Target, a YncE family protein from Bacillus (possibly a single domain of it): MTPDGTKIYILNSSGGSVSVLNTAANTVSAVIPVGLYPYSAKPTPDGTRIFVTNLFSNFISVIDTATDTVTGTISSEMYPADIVFRP

Starting design, a minibinder of 92 residues: SMSIEEAIEYLEEELKEAEKSNSEGLALALKKVLEIVVDEFENNEEYEVEYEKEEGNYSINLRSDFDSYLFFFTNEEDAKRLLEVLKEVLFR

Here is the predicted structure of the unmutated complex.
Amino acid sequence: MTPDGTKIYILNSSGGSVSVLNTAANTVSAVIPVGLYPYSAKPTPDGTRIFVTNLFSNFISVIDTATDTVTGTISSEMYPADIVFRP
Amino acid sequence: SMSIEEAIEYLEEELKEAEKSNSEGLALALKKVLEIVVDEFENNEEYEVEYEKEEGNYSINLRSDFDSYLFFFTNEEDAKRLLEVLKEVLFR
């Protein structure tokens, strides 16, 4: 029986991290350091990435959902505070 | 609208049903929502819920001015049930 794929990403705004809960661990499986004051998390349509807006940092953190790690950042000067991926 | 006590009772019953039916993902999500209601159901916090589904991925973003949670499901029925529960306890 394969594990349930359900995950919860919790944005710890004051702590600068994202906590991950999943059914396989049934507890916090990861704490992902991001930027200052993460406040918005948007998954890509294919579910492979999550874009986390860090309100008091100049970057967006990119989380890989297969590994639950930050794999990249995007300068927020290129992306406004609201995350818009399509015109 | 539900009182906090009514919301807790409703959530506890939903959690019991999810556990009885071995809906592990839904049970995990309901436990988190119960924590939110108990800890964060202080007056005047407004939540927004955004639901998206694409290619077998079902996500619910629950956000207030202070907190943000992304519930990520691969089971549509669990996601839909959570969405219904959130409407009952947060939105009516």

The site centers on a target strand running from Lys7 to Asn12, with which the binder's third strand pairs through backbone hydrogen bonds. The binder's second helix lies against target Ile8, Ile10 and Leu21 to Thr23, while its second strand and adjoining loops face target Tyr37 to Gly47. All structures and binding effects here are computed predictions, not measurements. Each round alters the parent sequence, meaning the best design so far.

Q: Round 1 changes glutamate 54 to tyrosine, in a binder loop resting on target Pro45. Is predicted binding improved over the parent sequence?

A: No, it is on a par. Aromatic rings often stack well on proline, but Tyr54 only keeps the existing contact, and the substitution is dropped.

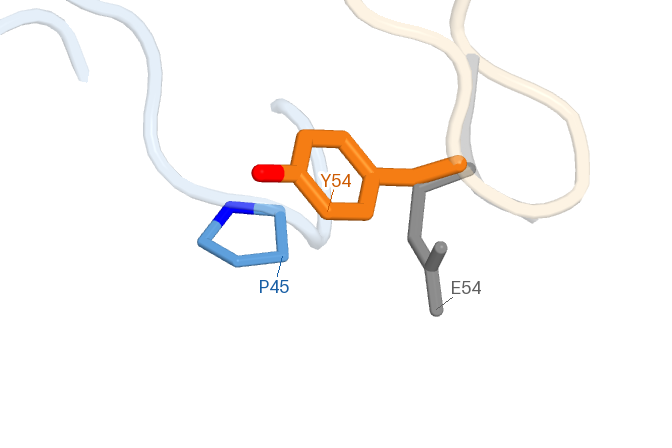
Glutamate 54 to tyrosine beside target Pro45, with the old side chain gray, the new one orange and the target blue. The close-ups each come from a single predicted structure, whose polar contacts are dashed; the discussion ignores those that don't recur across predictions.

Q: Round 2 changes leucine 28 to serine, phenylalanine 71 to isoleucine and phenylalanine 73 to methionine. Helical Leu28 nestles against target Ile8 and Leu21 to Thr23; the phenylalanines touch target Ile8 and Thr6, respectively. Is affinity expected to increase?

A: No; a large decrease is expected. Ile71 and Met73 keep their partners, but Ser28 reaches only target Thr23. Serine is probably too small and polar for this patch, though its share of the loss is uncertain.

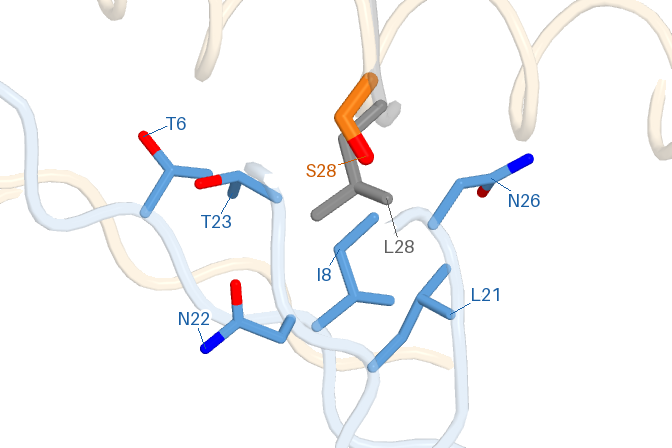
Leucine 28 to serine, with target Ile8, Leu21, Asn22 and Thr23.

Q: Round 3 changes phenylalanine 72 to isoleucine. Phe72, on the pairing strand, bonds to the backbone of target Lys7 and touches Lys7 and Gly47. Does this weaken predicted binding?

A: No, binding looks unaffected, and the parent sequence stays. Ile72 keeps the backbone bond and shifts onto target Tyr9 and Ile50, apparently an even trade.

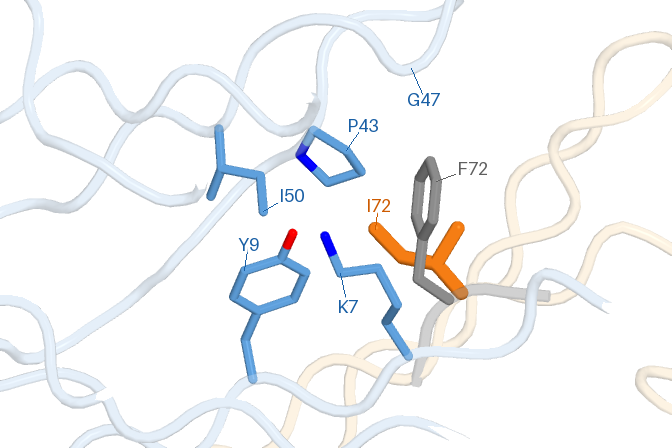
Phenylalanine 72 to isoleucine, with target Lys7, Tyr9, Gly47 and Ile50.

Q: Round 4 changes glutamates 54 and 55 to lysine, phenylalanine 66 to glycine and leucine 70 to valine. Glu54 touches target Pro45, Glu55 and Phe66 graze the target, and Leu70, on the pairing strand, sits among target Tyr9, Pro43 and Ile50. Has modeled binding improved?

A: No, it has declined sharply. Val70 keeps its backbone bond, but its side chain meets only target Ala41. Lost hydrophobic packing is one plausible cause; glycine may also loosen its loop.

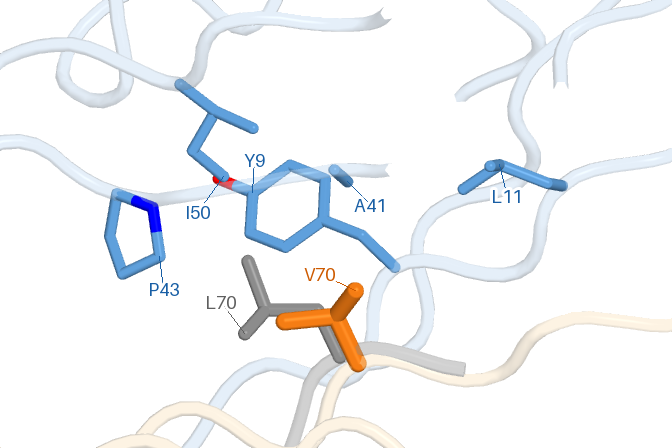
Leucine 70 to valine, with target Tyr9, Ala41, Pro43 and Ile50.

Q: Round 5 changes glutamate 24 to lysine, glutamate 40 to tyrosine and leucine 70 to isoleucine. Glu24 touches target Thr23, Glu40 has no lasting contact, and Leu70 occupies the Tyr9 patch. Should we expect higher affinity?

A: No; a steep fall is expected. Lys24 only brushes the target, and Ile70 trades the patch for target Ala41. Branching near the backbone may fit poorly here, although that substitution is not isolated.

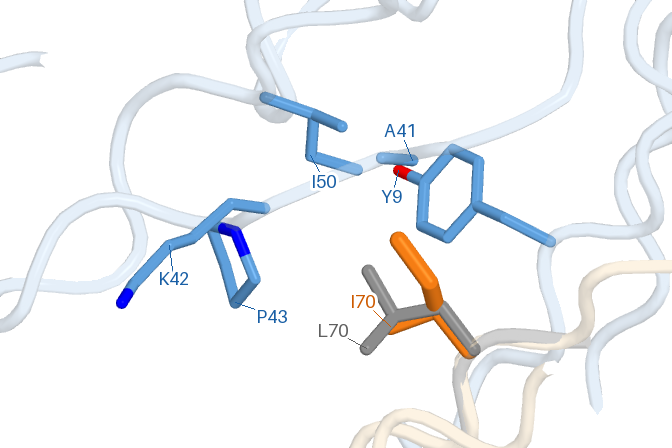
Leucine 70 to isoleucine, with target Tyr9, Ala41, Pro43 and Ile50.

Q: Round 6 changes glutamate 24 to lysine, lysine 32 to glutamine, glutamate 54 to tyrosine and asparagine 57 to phenylalanine. The old residues meet, respectively, target Thr23, Ile8 and Ile10, Pro45, and the Asp46 backbone. Does this weaken modeled binding?

A: No, it strengthens it, and this becomes the parent sequence. Phe57 spreads over target Pro43, Pro45, Asp46 and Gly47, and Tyr54 adds Pro43. Lys24 keeps target Thr23, while Gln32 retains only Ile8. Rings covering the prolines plausibly help, but the credit belongs to the set.

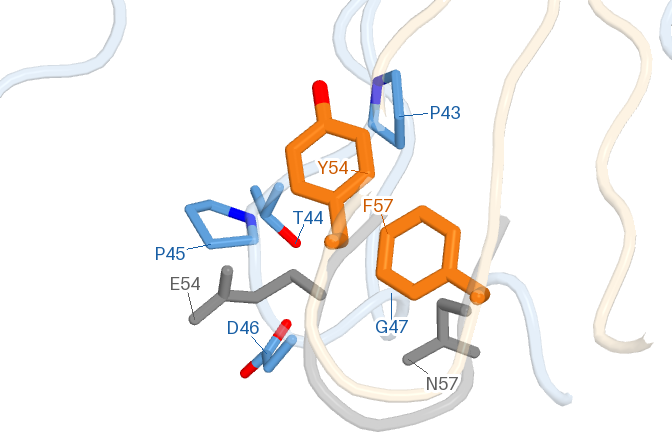
Asparagine 57 to phenylalanine and glutamate 54 to tyrosine, with target Pro43 to Gly47.

Q: Round 7 changes phenylalanine 73 to methionine, where the pairing strand touches target Thr6. Is predicted binding better than the parent sequence's?

A: Yes, it has improved, and Met73 is carried forward. It still touches target Thr6, while binder Phe57 loses target Asp46, so the contacts do not explain the gain.

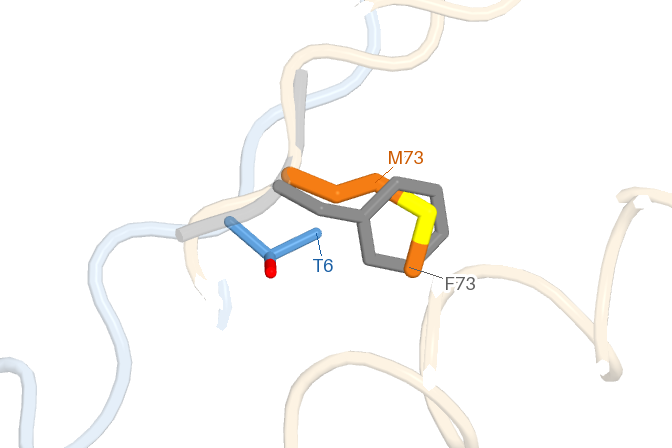
Phenylalanine 73 to methionine, with target Thr6.

Q: Round 8 changes aspartate 65 to methionine, in a loop that skims target Tyr37. Is affinity expected to rise?

A: No; no change is expected, so Asp65 stays. Met65 remains peripheral, which may be why, although binder Ser68 gains a hydrogen bond to the target's Tyr39 backbone.

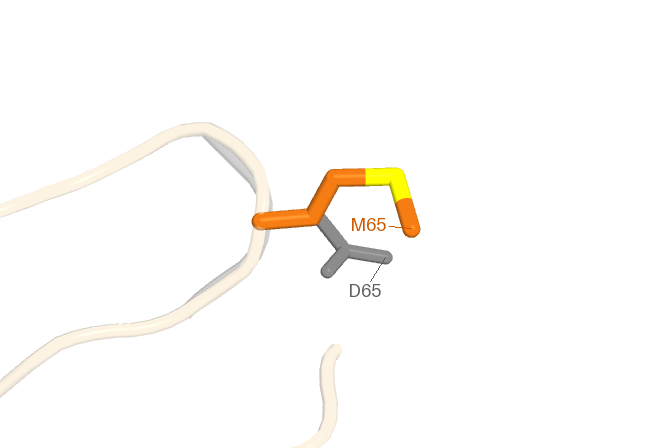
Aspartate 65 to methionine, with no target residue near enough to draw.

Q: Round 9 changes phenylalanine 72 to isoleucine in the present parent sequence, where the ring touches target Lys7, Tyr9 and Gly47. Does that weaken predicted binding?

A: No, it looks unaffected, and Phe72 stays. Ile72 holds the backbone bond and lies against target Tyr9 and Pro43, suggesting that either hydrophobic shape serves.

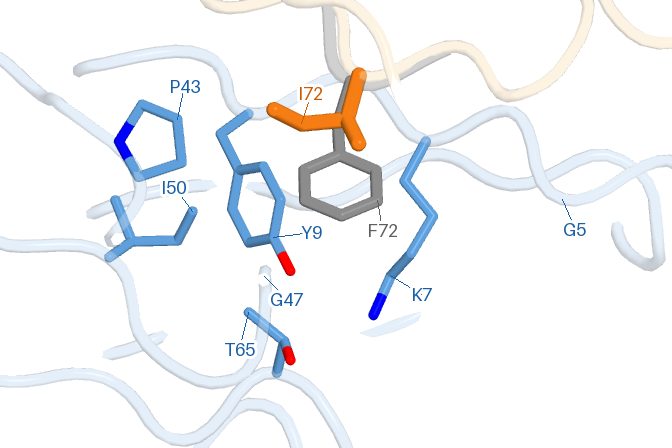
Phenylalanine 72 to isoleucine, with target Lys7, Tyr9, Pro43 and Gly47.

Q: Round 10 changes serine 68 to histidine. Ser68 touches target Leu11 and pairs with its backbone. Has computed binding improved?

A: No, it is on a par, and serine remains. His68 adds contact with target Ser40 and a bond to the Tyr39 backbone, but binder Asn61 loses its bond to target Ala41, perhaps canceling the gain.

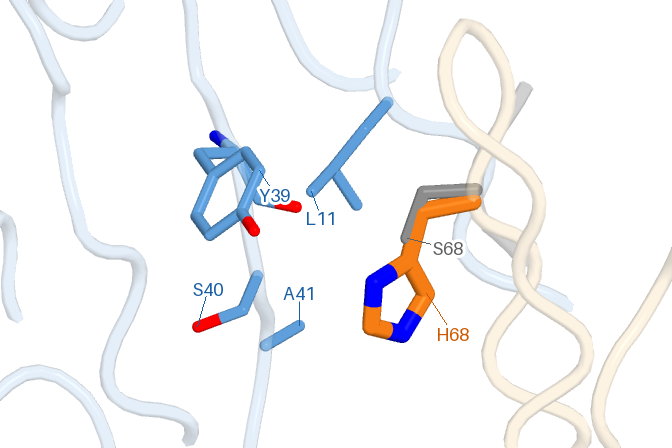
Serine 68 to histidine, with target Leu11, Tyr39, Ser40 and Ala41.

Q: Round 11 changes leucine 28 to lysine, phenylalanine 57 to asparagine, methionine 73 to phenylalanine and asparagine 75 to lysine. Leu28 occupies the target's Ile8 patch, Phe57 covers its proline loop, Met73 touches its Thr6, and Asn75 makes no stable contact. Is an affinity increase expected?

A: No; a large decrease is expected. Lys28 keeps much of the packing and bonds to target Asn26, but Asn57 hardly reaches the loop. Uncovering the prolines, undoing round 7 and placing charge against hydrophobic residues could all contribute.

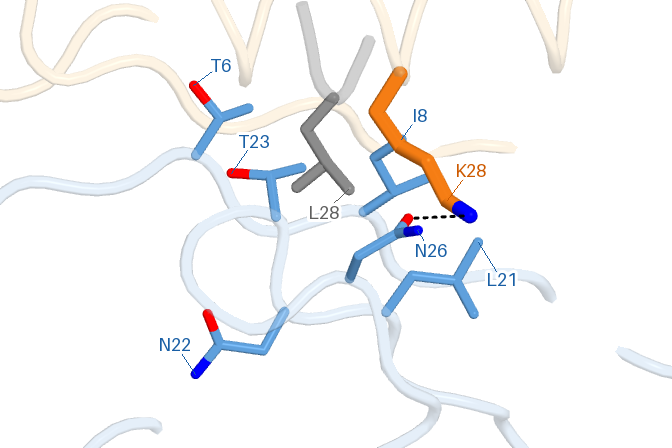
Leucine 28 to lysine, with target Ile8, Leu21, Thr23 and Asn26.

Q: Round 12 changes phenylalanine 57 to leucine, serine 59 to aspartate, arginine 63 to methionine and leucine 70 to isoleucine. Phe57, Ser59 and Leu70 all touch target Pro43, and Arg63 lies on target Tyr39. Does this weaken modeled binding?

A: Yes, greatly. Leu57 reaches only target Gly47, Asp59 slips off Pro43, and Met63 loses Tyr39. Ile70 keeps most of leucine's partners this time, so the exposed loop seems a likelier cause.

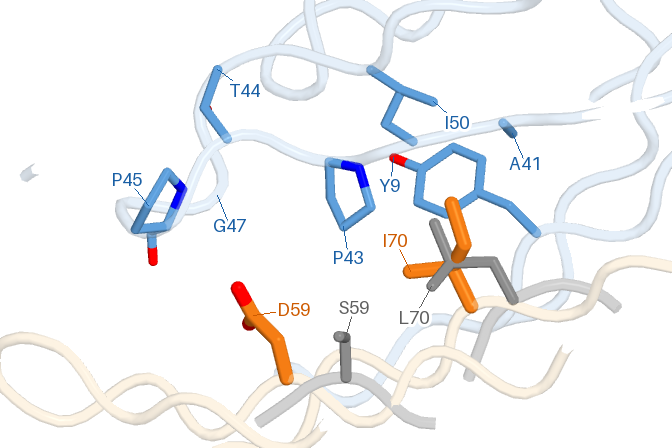
Leucine 70 to isoleucine and serine 59 to aspartate, with target Tyr9, Pro43, Pro45 and Ile50.

Q: Round 13 changes only phenylalanine 57 to threonine, at the contact with target Pro43, Pro45 and Gly47. Is predicted binding improved?

A: No, it has declined. Thr57 scarcely meets the loop, and binder Tyr54 loses target Pro43. A new salt bridge from binder Glu52 to target Lys42 does not compensate, suggesting that the broad ring matters.

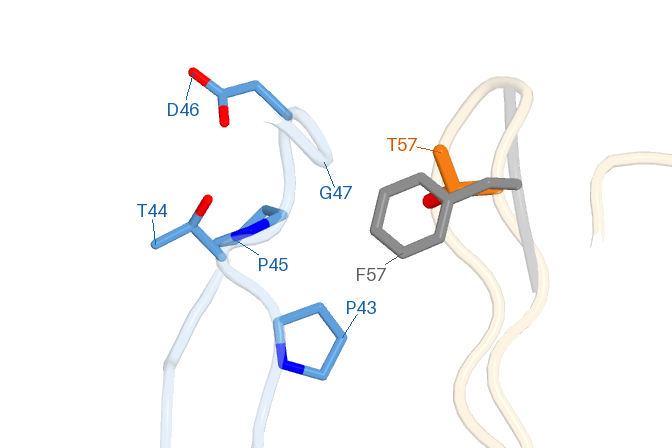
Phenylalanine 57 to threonine, with target Pro43 to Gly47.

Q: Round 14 changes glycine 25 to isoleucine, phenylalanine 57 to glutamate and phenylalanine 72 to threonine. Gly25 bonds through its backbone to target Asp4, Phe57 covers the prolines, and Phe72 touches target Lys7, Tyr9 and Gly47. Is affinity expected to increase?

A: No; a severe drop is expected, and the binder cannot be placed reliably. Crowding at position 25 and the loss of both rings are possible causes, but no contacts can be read.

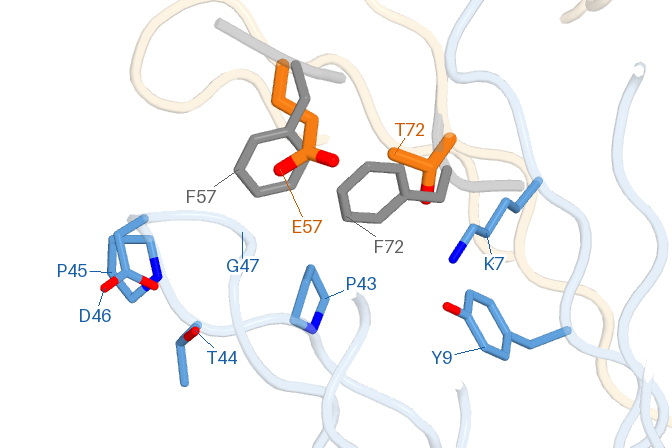
Phenylalanine 72 to threonine and phenylalanine 57 to glutamate, overlaid on the parent sequence's pose, with target Lys7, Tyr9 and Pro43 to Gly47.

Q: Round 15 changes alanine 29 to leucine, tyrosine 69 to leucine and leucine 70 to alanine. Ala29 grazes target Ile8, Tyr69 rests on Ile10, and Leu70 contacts Tyr9, Ala41, Pro43 and Ile50. Does this weaken predicted binding?

A: Yes, by a wide margin, and no trustworthy arrangement emerges. Shrinking these central strand residues might leave gaps, though that is conjecture.

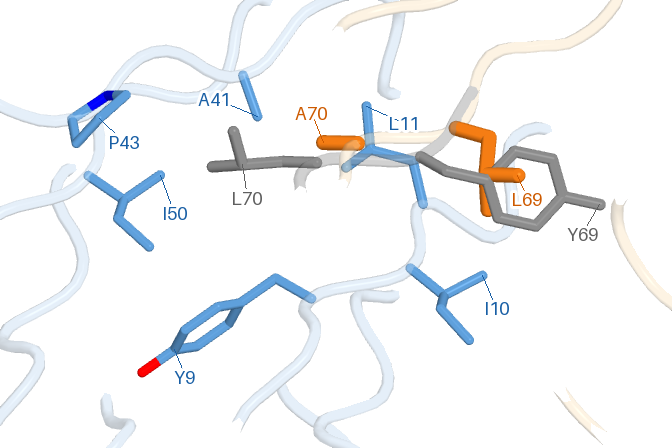
Leucine 70 to alanine and tyrosine 69 to leucine, with target Tyr9, Ile10, Pro43 and Ile50.

Q: Round 16 changes asparagine 61 to methionine, aspartate 65 to methionine and glutamate 77 to lysine. Asn61, on the second strand, bonds to the target's Ala41 backbone, Asp65 skims target Tyr37, and Glu77 has no regular partner. Has modeled binding improved?

A: Yes, it has, and all three enter the parent sequence. Met61 lies against target Ser40 and Ala41, and the backbones of binder Met65 and Phe66 bond to target Tyr37 and Ser13, respectively. Met65 alone made no difference earlier, so packing by Met61 may matter, though Lys77 or the combination could too.

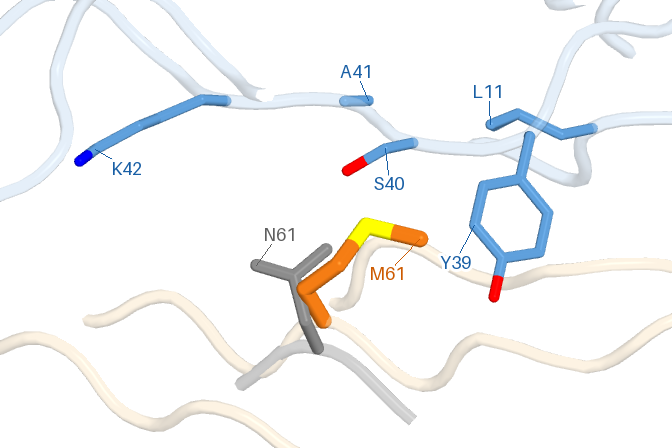
Asparagine 61 to methionine, with target Tyr39, Ser40 and Ala41.

Q: Round 17 changes lysine 24 to glutamate, leucine 28 to glutamate, leucine 70 to isoleucine and phenylalanine 71 to leucine. Lys24 touches target Thr23, Leu28 and Phe71 share target Ile8, and Leu70 fills the Tyr9 patch. Is higher affinity expected?

A: No; a large decrease is expected. Leu71 keeps target Ile8, but Glu28 retains only Thr23, and Ile70 shifts to Leu11. Disturbing both hydrophobic patches probably contributes.

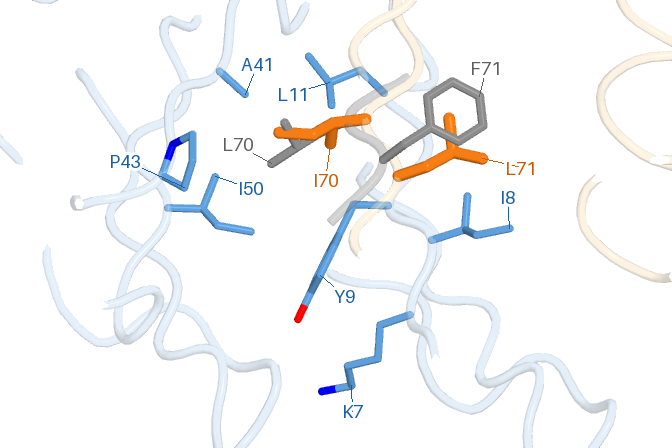
Leucine 70 to isoleucine and phenylalanine 71 to leucine, with target Ile8, Tyr9, Leu11 and Ile50.

Q: Round 18 changes leucine 26 to lysine, methionine 61 to tyrosine and phenylalanine 72 to histidine. Leu26 has no persistent target contact, Met61 touches target Ser40 and Ala41, and Phe72 touches Lys7 and Gly47. Does this weaken computed binding?

A: Yes, substantially. Tyr61 keeps its packing and bonds to the target's Tyr39 backbone, but His72 retains only its backbone bond, and binder Leu28 loses target Ile8 and Asn22. Histidine may be too polar, or Lys26 may unsettle the helix.

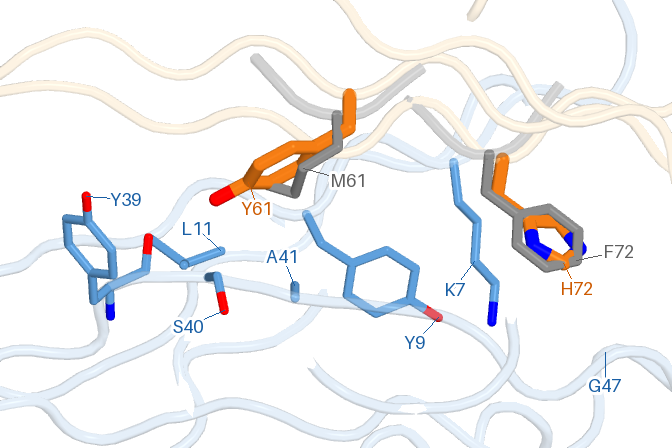
Phenylalanine 72 to histidine and methionine 61 to tyrosine, with target Lys7, Tyr39, Ser40, Ala41 and Gly47.

Q: Round 19 changes alanine 29 to leucine, where the helix grazes target Ile8. Is predicted binding improved over the parent sequence?

A: No, it is on a par, so alanine stays. Leu29 reaches target Thr6 and Ile8, while binder Phe57 loses target Asp46. There seems to be room here, with little reward for filling it.

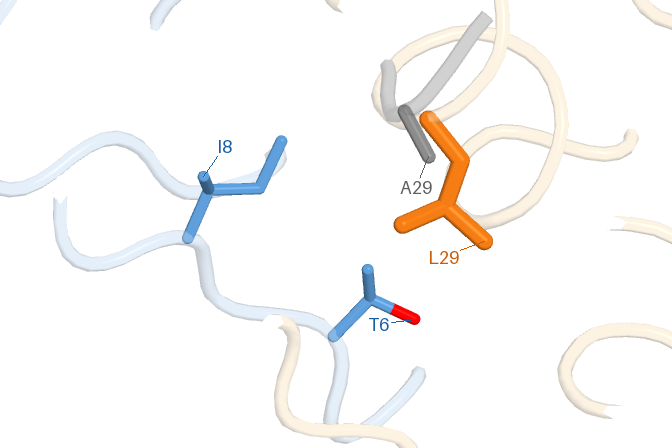
Alanine 29 to leucine, with target Thr6 and Ile8.

The best design comes from round 16 and has a confidently modeled interface and far better predicted binding than the start. It carries Lys24, Gln32, Tyr54, Phe57, Met61, Met65, Met73 and Lys77.

Final sequence: SMSIEEAIEYLEEELKEAEKSNSKGLALALKQVLEIVVDEFENNEEYEVEYEKYEGFYSIMLRSMFDSYLFFMTNEKDAKRLLEVLKEVLFR

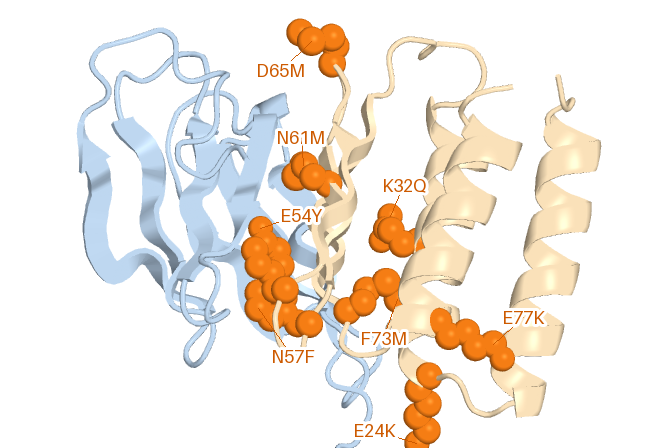
The whole final complex, with the target pale blue, the binder pale orange and side chains that differ from the start as orange spheres.

The predictions favor a binder strand whose residues 68, 70 and 72 pair with the backbone of target Leu11, Tyr9 and Lys7, flanked by hydrophobic packing. They favor binder Leu70 among target Tyr9, Ala41, Pro43 and Ile50, and binder Leu28 against target Ile8 and Leu21. Every variant replacing either leucine fares far worse, though always alongside other substitutions.

On the binder, the best single-substitution evidence supports phenylalanine over threonine at 57, covering the target's prolines, and methionine over phenylalanine at 73. Position 72 accepts phenylalanine or isoleucine, while Tyr54 and Met61 have support only in combination. The models suggest avoiding small or polar side chains at 28, 57, 70 and 72, and valine or isoleucine at 70. Extra contacts at 29 or 68 bring no predicted gain by themselves.